Fitting a minibinder to an archaeal MarR regulator

The surface this binder covers runs from a helix rich in lysine and arginine, across a patch of nonpolar side chains, to a set of neighboring strands. It belongs to a MarR family transcriptional regulator from an Altiarchaeales archaeon. All structures and binding effects here are computed, not measured.

Target sequence: MKSKVERMGVDIKISREPPKNMDELLTRIFWKDPKLAPIAKEFLNHVKGWWRSESPYKVEEWDSYCIRKGLTQSRYHNMLKRLRRAGMIEKVYNKNLRKHELHLTDRFSESLAKMARIWDDYCRS

Starting minibinder, 93 residues: MTQAEEILELYIEVRKTGDREKAKELAKKFREYYKDNGMEYNPELEKEKEVIINDDSDEEEYLEFLEDVSWILEHEFSKEIPGFSEILHELEQ

Backbone model:
Amino acid sequence: MKSKVERMGVDIKISREPPKNMDELLTRIFWKDPKLAPIAKEFLNHVKGWWRSESPYKVEEWDSYCIRKGLTQSRYHNMLKRLRRAGMIEKVYNKNLRKHELHLTDRFSESLAKMARIWDDYCRS
Amino acid sequence: MTQAEEILELYIEVRKTGDREKAKELAKKFREYYKDNGMEYNPELEKEKEVIINDDSDEEEYLEFLEDVSWILEHEFSKEIPGFSEILHELEQ
Repeated sequence: MKSKVERMGVDIKISREPPKNMDELLTRIFWKDPKLAPIAKEFLNHVKGWWRSESPYKVEEWDSYCIRKGLTQSRYHNMLKRLRRAGMIEKVYNKNLRKHELHLTDRFSESLAKMARIWDDYCRS
Repeated sequence: MTQAEEILELYIEVRKTGDREKAKELAKKFREYYKDNGMEYNPELEKEKEVIINDDSDEEEYLEFLEDVSWILEHEFSKEIPGFSEILHELEQ
């Protein structure tokens, strides 16, 4: 029996100074291709806005999104892959619509909080 | 049978069997799909973003490959195959 294993990769540039805002955070997440950082911010805002509208962003809308924003398909998929692996977005099945939606997720912040706790515990042991 | 249906059928087989040779065939089918559909490829920027599986891939890399395939399949083919999201959801439970 094969179990579904969710892998969360956080590949960011760590420095002594923490990021001060969302722009700096995304720049550190997209450090290999910094031009994707503002693109990703706009996409995350889009997903967040639709989540509140009772019509969450559906996976099938991706091509119209790319046309509206002037994104190549490759750039869109590269952005999604990095956001997914960072634990910032997830694919959620809507049983009533029988379609997948994209939602924001707190897995990124939960992972960082757990890592911070592990280090703190080690320092006190 | 359409290219999308061929790729889905192979993905289903890979998910059911875990066959690494079929997984490599699946990765090849995606590269052919990208080429046939004019998707931009920049090897300097895109190496890590391709759907890749090798003979020496470990279990973690294999599971990442399956997830990459799942997301790409849904984004690329959901409009071509009726009930595609439901098929993937049921397969991946």

The binder's helix 4 makes most of the initial contacts, with W71 lying against target L80, R84, I89 and L102, while helix 5 reaches target Y93 and H100. Each candidate is made from, and compared with, the best design so far, called the template. Substitutions are always in the binder, and target residues are labelled as such.

1. Q: Can E46K/E64Q/D68V be regarded as beneficial for engaging the target? E46 in helix 3 grazes target S74. In helix 4, E64 rests on target R85, and D68 forms salt bridges with target K81, R84 and R85.

A: No, it is predicted to be highly detrimental. No reliable pose emerges. Removing two acids that face a basic cluster is a plausible cause, though the substitutions are not tested separately.

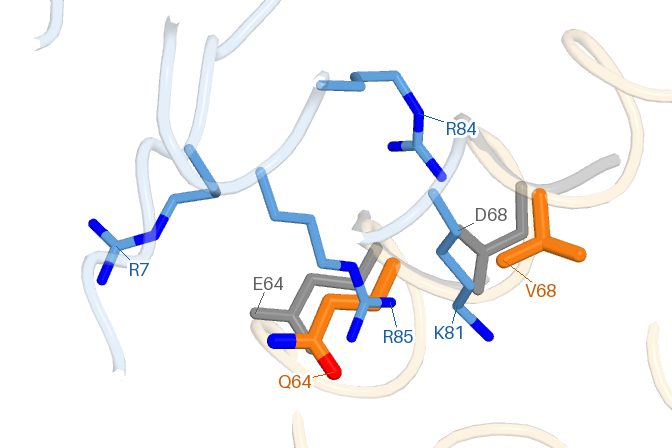
E64Q/D68V laid onto the template's pose near target R7, K81, R84 and R85, with old side chains gray, new ones orange and target residues blue. These views use one predicted model apiece and draw its polar contacts as dashes; some don't hold up in repeat predictions, and the text doesn't count them.

2. Q: Is M39L/E76G/S85H likely to harm binding? Loop residue M39 and helix 4's E76 both brush target Q73 and H77, while S85 in helix 5 sits against target K99 and H100.

A: Yes, it is likely harmful, and the complex cannot be modelled with confidence. Glycine may loosen helix 4, or histidine may crowd the spot that serine fits.

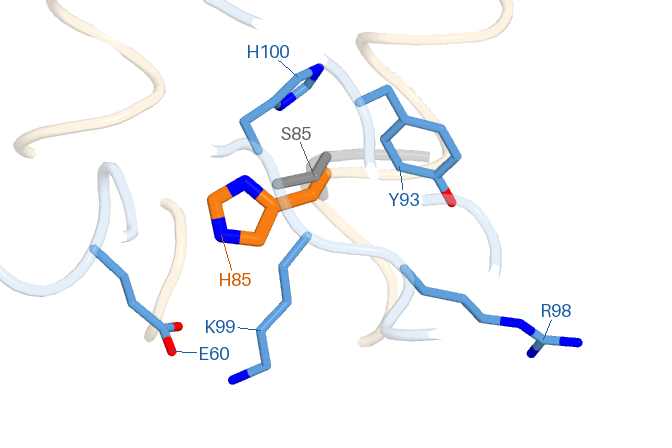
S85H near target Y93, R98, K99 and H100.

3. Q: May I ask whether E48Q/H75N/E92A is bad news for binding? E48 in helix 3 has a backbone hydrogen bond with target K81, and E92 in helix 5 skims target K4 and K91. H75 in helix 4 nestles among target V59, W62, Y76, H77 and L80.

A: It is predicted to be neither good nor bad, so the template stays. In a shifted pose, Q48 hydrogen-bonds to target K81 and A92 has no steady partner. N75 retains target V59, W62 and H77, including a backbone hydrogen bond with that tryptophan, which may explain why a smaller polar residue is tolerated.

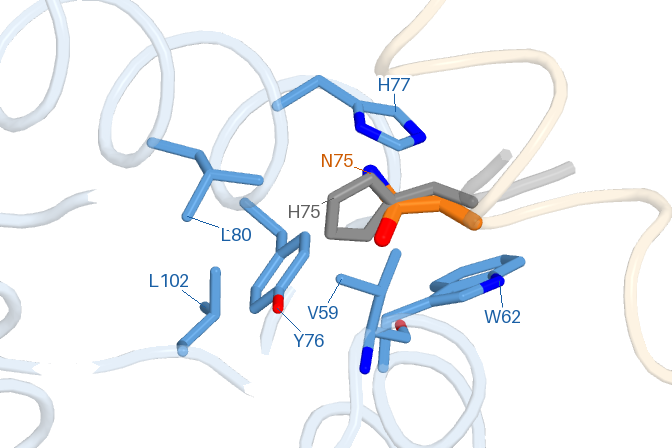
H75N among target V59, W62, Y76, H77 and L80.

4. Q: True or false: would H89E favor binding relative to the template? H89 in helix 5 leans on target Y93.

A: False; it is predicted to disfavor binding strongly, leaving no dependable pose. This lone substitution suggests that a charged carboxylate is a poor replacement for a ring beside the tyrosine.

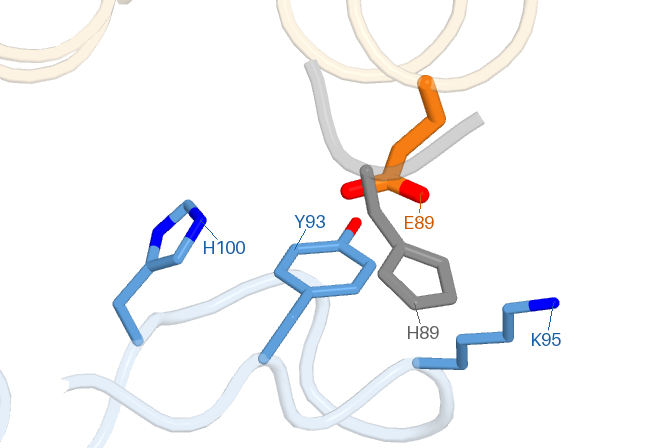
H89E near target Y93, K95 and H100.

5. Q: How would E40D change engagement with the target? E40 lies in a loop and has no steady target contact.

A: It strengthens predicted engagement, and this candidate becomes the template. D40 has no steady partner either, but the pose shifts and binder E86 now meets target R98. The shorter side chain may act indirectly, through the shape of the loop.

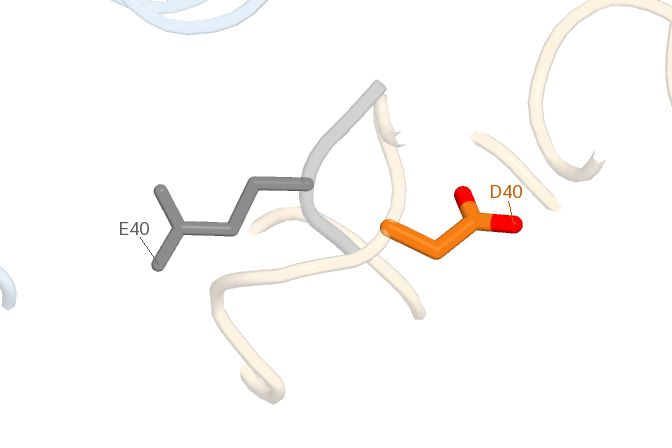
E40D with the old binder laid onto the new pose and no target residue close enough to draw.

6. Q: Does I72D/K79E/H89E damage binding? In helix 4, I72 contacts target H77 and K79 pairs with target D63, while H89 still rests on target Y93.

A: It does; predicted binding suffers badly, with no trustworthy pose. H89E has already had this effect alone. The other two may add to it by charging a nonpolar contact and setting acid against acid.

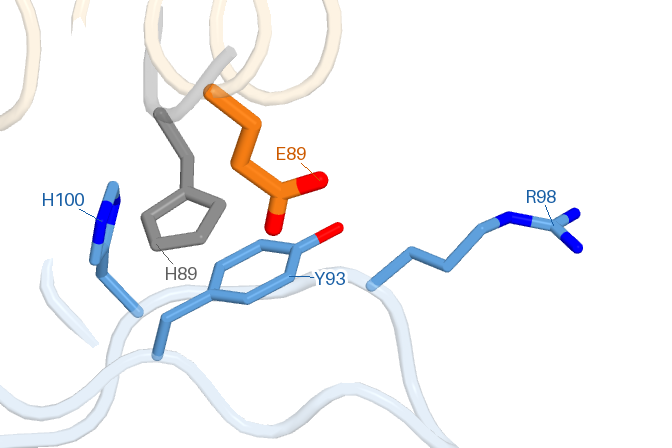
H89E laid onto the template's pose near target Y93, R98 and H100.

7. Q: Can L66Q/D68M/H75R, all in helix 4, be considered beneficial? L66 has no steady partner, D68 bridges target K81, R84 and R85, and H75 touches target V59, W62, Y76 and H77.

A: No, the computed effect is severely detrimental. The binder moves, and M68 only grazes target R84 and R85. R75 hydrogen-bonds to target Q73 and H77 but leaves target V59 and Y76. As in candidate 1, losing the charge at 68 is a likely contributor.

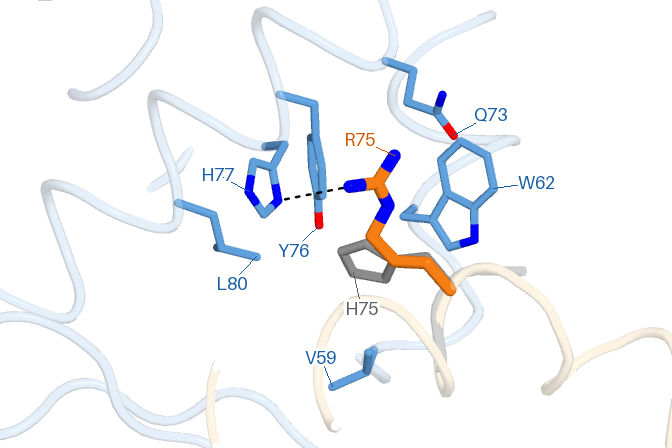
H75R among target V59, W62, Q73, Y76 and H77.

8. Q: Is Y41N/N42Y/Q93L, all in loops, likely to be harmful? Y41 brushes target S74, N42 hydrogen-bonds to target D33, and Q93 has no steady contact.

A: Yes, likely harmful. Y42 hydrogen-bonds to target Q73 instead, N41 loses touch, and L93 just reaches target K2. Binder M39 leaves target S74 and H77, so relocating the bulky tyrosine may reseat the loop unfavorably.

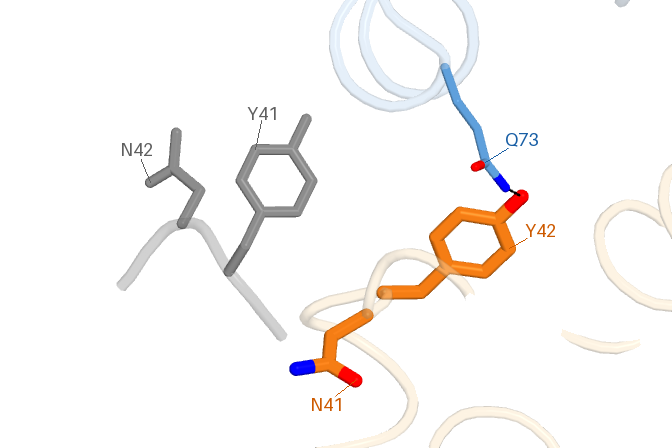
Y41N/N42Y near target Q73, with the old binder laid onto the new pose.

9. Q: Would E44R/L66I/E74R be bad news for binding? E44 in helix 3 touches target K32, and L66 has no steady partner. E74 in helix 4 forms a salt bridge with target K91, hydrogen-bonds to target H100 and contacts target V59.

A: Yes, the prediction is very bad news, and no convincing pose is found. Both charge reversals put arginine near a target lysine, making repulsion a reasonable explanation.

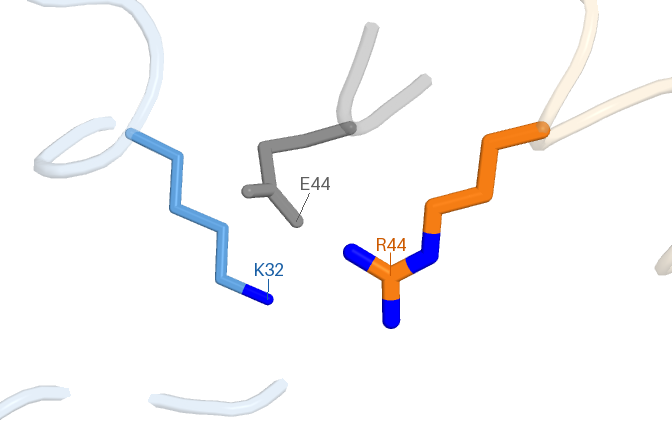
E44R laid onto the template's pose near target K32.

10. Q: True or false: would Y41I/N42G/H89A favor binding? Y41 skims target S74, N42 bonds to target D33, and H89 lies on target Y93.

A: False; it is expected to disfavor binding greatly. I41 makes a backbone hydrogen bond with target S74, G42 brushes target S74 and N78, and A89 still reaches target Y93. However, binder M39 and I72 both leave target H77. A more flexible loop and the missing ring at 89 could each contribute.

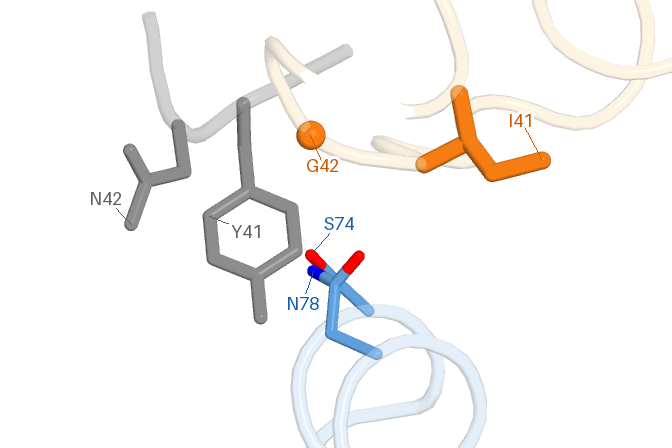
Y41I/N42G near target S74 and N78, with the old binder laid onto the new pose.

11. Q: How would E64R/E67W/E86I change engagement? E64 and E67 in helix 4 form salt bridges with target R85 and R84, respectively, and E86 in helix 5 forms one with target R98.

A: It sharply weakens predicted engagement, and the pose becomes uncertain. All three bridging acids are gone, and R64 would face target R7 and R85, so the combined charge change may be too much.

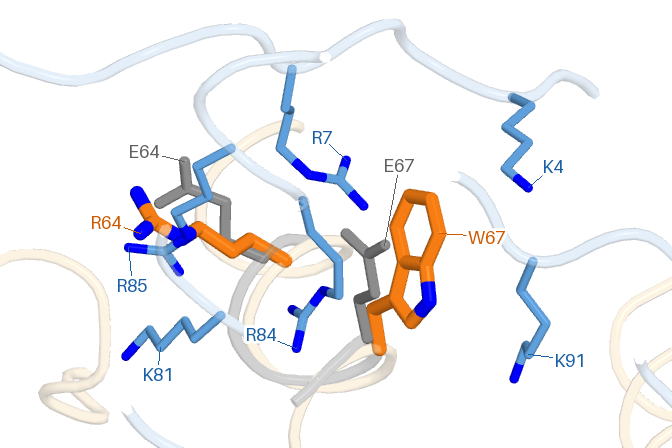
E64R/E67W laid onto the template's pose near target R7, K81, R84 and R85.

12. Q: Does R15Q/L63F/E86P damage binding? R15 in helix 1 has no steady contact, L63 in helix 4 touches target V5, and E86 lies against target Y93 and R98.

A: It does; computed binding suffers heavily, without a reliable pose. Proline removes the salt bridge to target R98 and may distort helix 5, while phenylalanine may be too large beside target V5.

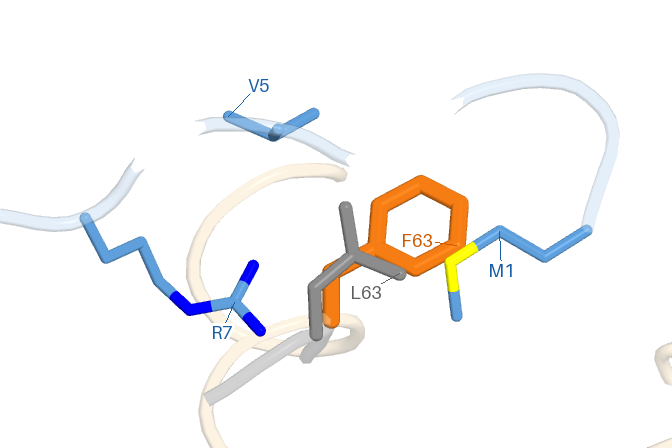
L63F laid onto the template's pose near target M1, V5 and R7.

13. Q: Can E44M/E76D/E92Q be regarded as beneficial? E44 touches target K32, E76 grazes target Q73, and E92 has no steady partner.

A: No, it is predicted to be very detrimental. D76 gains hydrogen bonds to target Q73 and H77, while M44 and Q92 make only glancing contacts. In the altered pose, binder M39 and I72 lose target H77, so the new bonds may come at the cost of nonpolar packing.

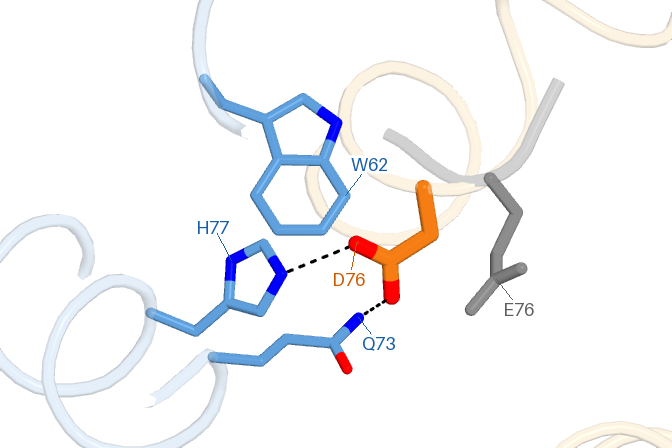
E76D near target W62, Q73 and H77.

14. Q: Is E92D likely to harm binding? E92 in helix 5 makes no steady contact with the target.

A: Yes, likely very harmful. D92 brushes target K4, and binder M39, S78 and E86 lose contacts elsewhere. Aspartate suits helices less well than glutamate or the alanine tolerated in candidate 3, but the contacts do not explain so large a drop.

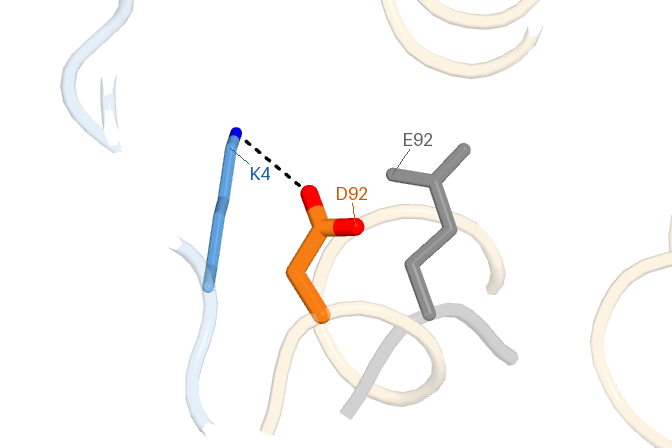
E92D near target K4.

15. Q: May I ask whether R15H/E48M/S70D is bad news? R15 has no steady partner, E48 skims target K81 and R82, and S70 in helix 4 skims target K91.

A: Yes, it is predicted to be bad news. D70 gains a salt bridge with target K91, but H15 and M48 find no steady partners, and binder M39 leaves target S74 and H77. Losing an acid near the basic helix may outweigh the new bridge.

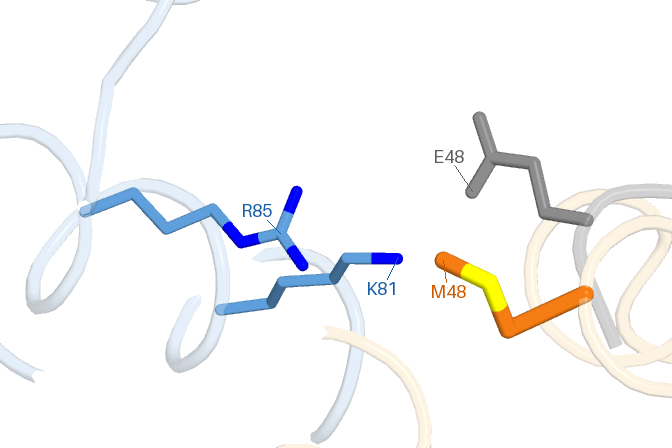
E48M near target K81 and R85, with the old binder laid onto the new pose.

16. Q: True or false: would K49L/E67I/E76I favor binding? K49 in helix 3 hydrogen-bonds to target N78, E67 pairs with target R84, and E76 grazes target Q73.

A: True, by a wide predicted margin, and all three join E40D in the template. I67 lies against target R84, whose long side chain offers nonpolar surface as well as charge. L49 and I76 have no steady partners, and the pose shifts to bring binder D40 and N42 onto target S74. The nonpolar residues may seat the helices better, but none can be credited alone.

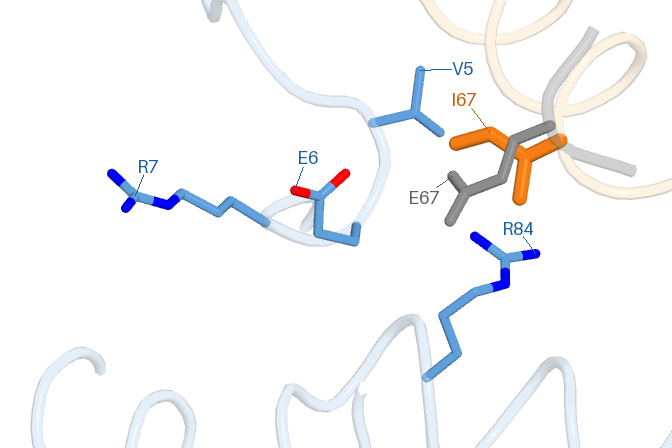
E67I near target V5, E6, R7 and R84.

17. Q: How would F65Y/L73I/S85D change engagement? F65 and L73 in helix 4 have no steady target contacts, while S85 rests on target K99 and H100.

A: It strengthens predicted engagement, and all three enter the template. D85 hydrogen-bonds to both the backbone and side chain of target H100, Y65 grazes target R85, and I73 still has no partner. Salt bridges along the basic helix also rearrange. A short acid plausibly suits position 85 better than candidate 2's histidine, though neither is tested alone.

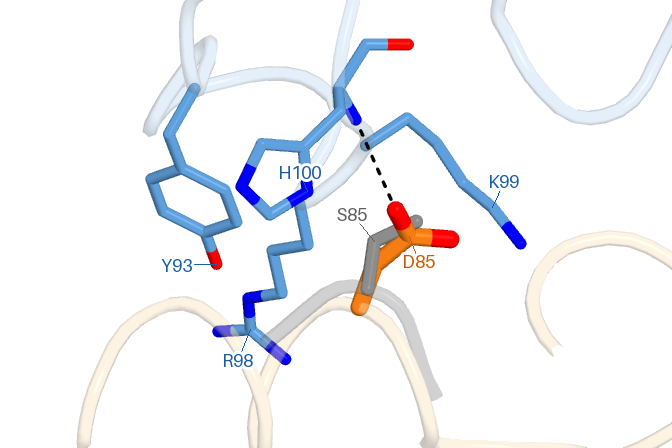
S85D near target Y93, R98, K99 and H100.

18. Q: Does I72L damage binding? I72 in helix 4 sits against target H77.

A: It does; predicted binding suffers, and isoleucine stays. L72 still touches target H77, but binder H75 loses packing against target W62 and H77, and binder E48 loses its bridge to target R85. Isoleucine's branching close to the backbone may help position its neighbors.

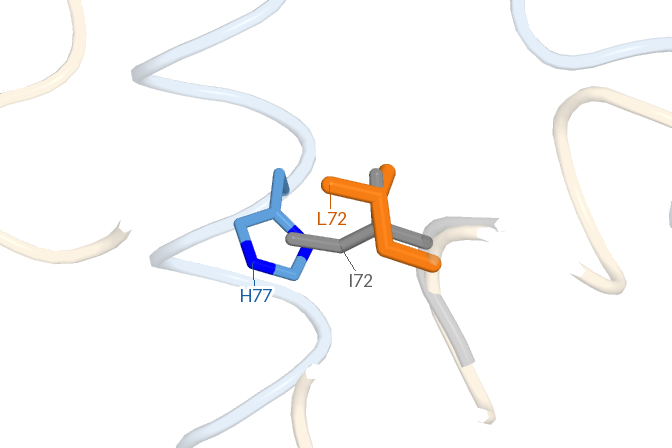
I72L beside target H77.

The best design overall is candidate 17, which carries E40D/K49L/F65Y/E67I/L73I/E76I/S85D. It has a confidently modelled interface and is predicted to bind far better than the starting design.

Final sequence: MTQAEEILELYIEVRKTGDREKAKELAKKFREYYKDNGMDYNPELEKELEVIINDDSDEEEYLEYLIDVSWIIEHIFSKEIPGFDEILHELEQ

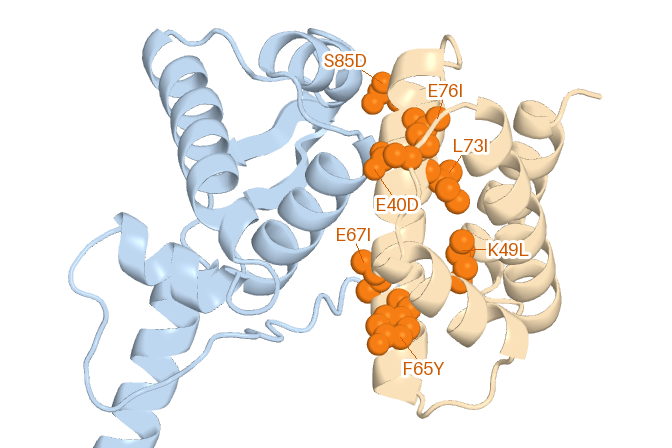
The final complex, with the target pale blue, the binder pale orange and side chains that differ from the start shown as orange spheres.

What does this target want? The predictions favor a helix with a nonpolar center and well-placed acids. Binder W71, never substituted here, lies against target R84, I89, E90, K91 and L102. Around it, I67 now touches target M1, I72 touches target H77, and I76 touches target W62. H75 fits among target V59, W62, H77 and L80, with asparagine tolerated in one combination.

The favored acids are binder E44, E48, E64 and D68, facing target K81, R82, R84 and R85, and binder E74, facing target K91. In helix 5, the predictions favor D85 beside target H100, E86 beside target R98, and the H89 ring against target Y93. In the loop, they favor D40, which ends up against target T72, Q73 and S74.

The predictions argue against neutralizing D68, placing arginine opposite basic target residues, and replacing the loop's Y41 and N42, though that evidence comes from combined substitutions. The clearest changes to avoid are H89E, E92D and I72L, each of which lowers predicted binding on its own.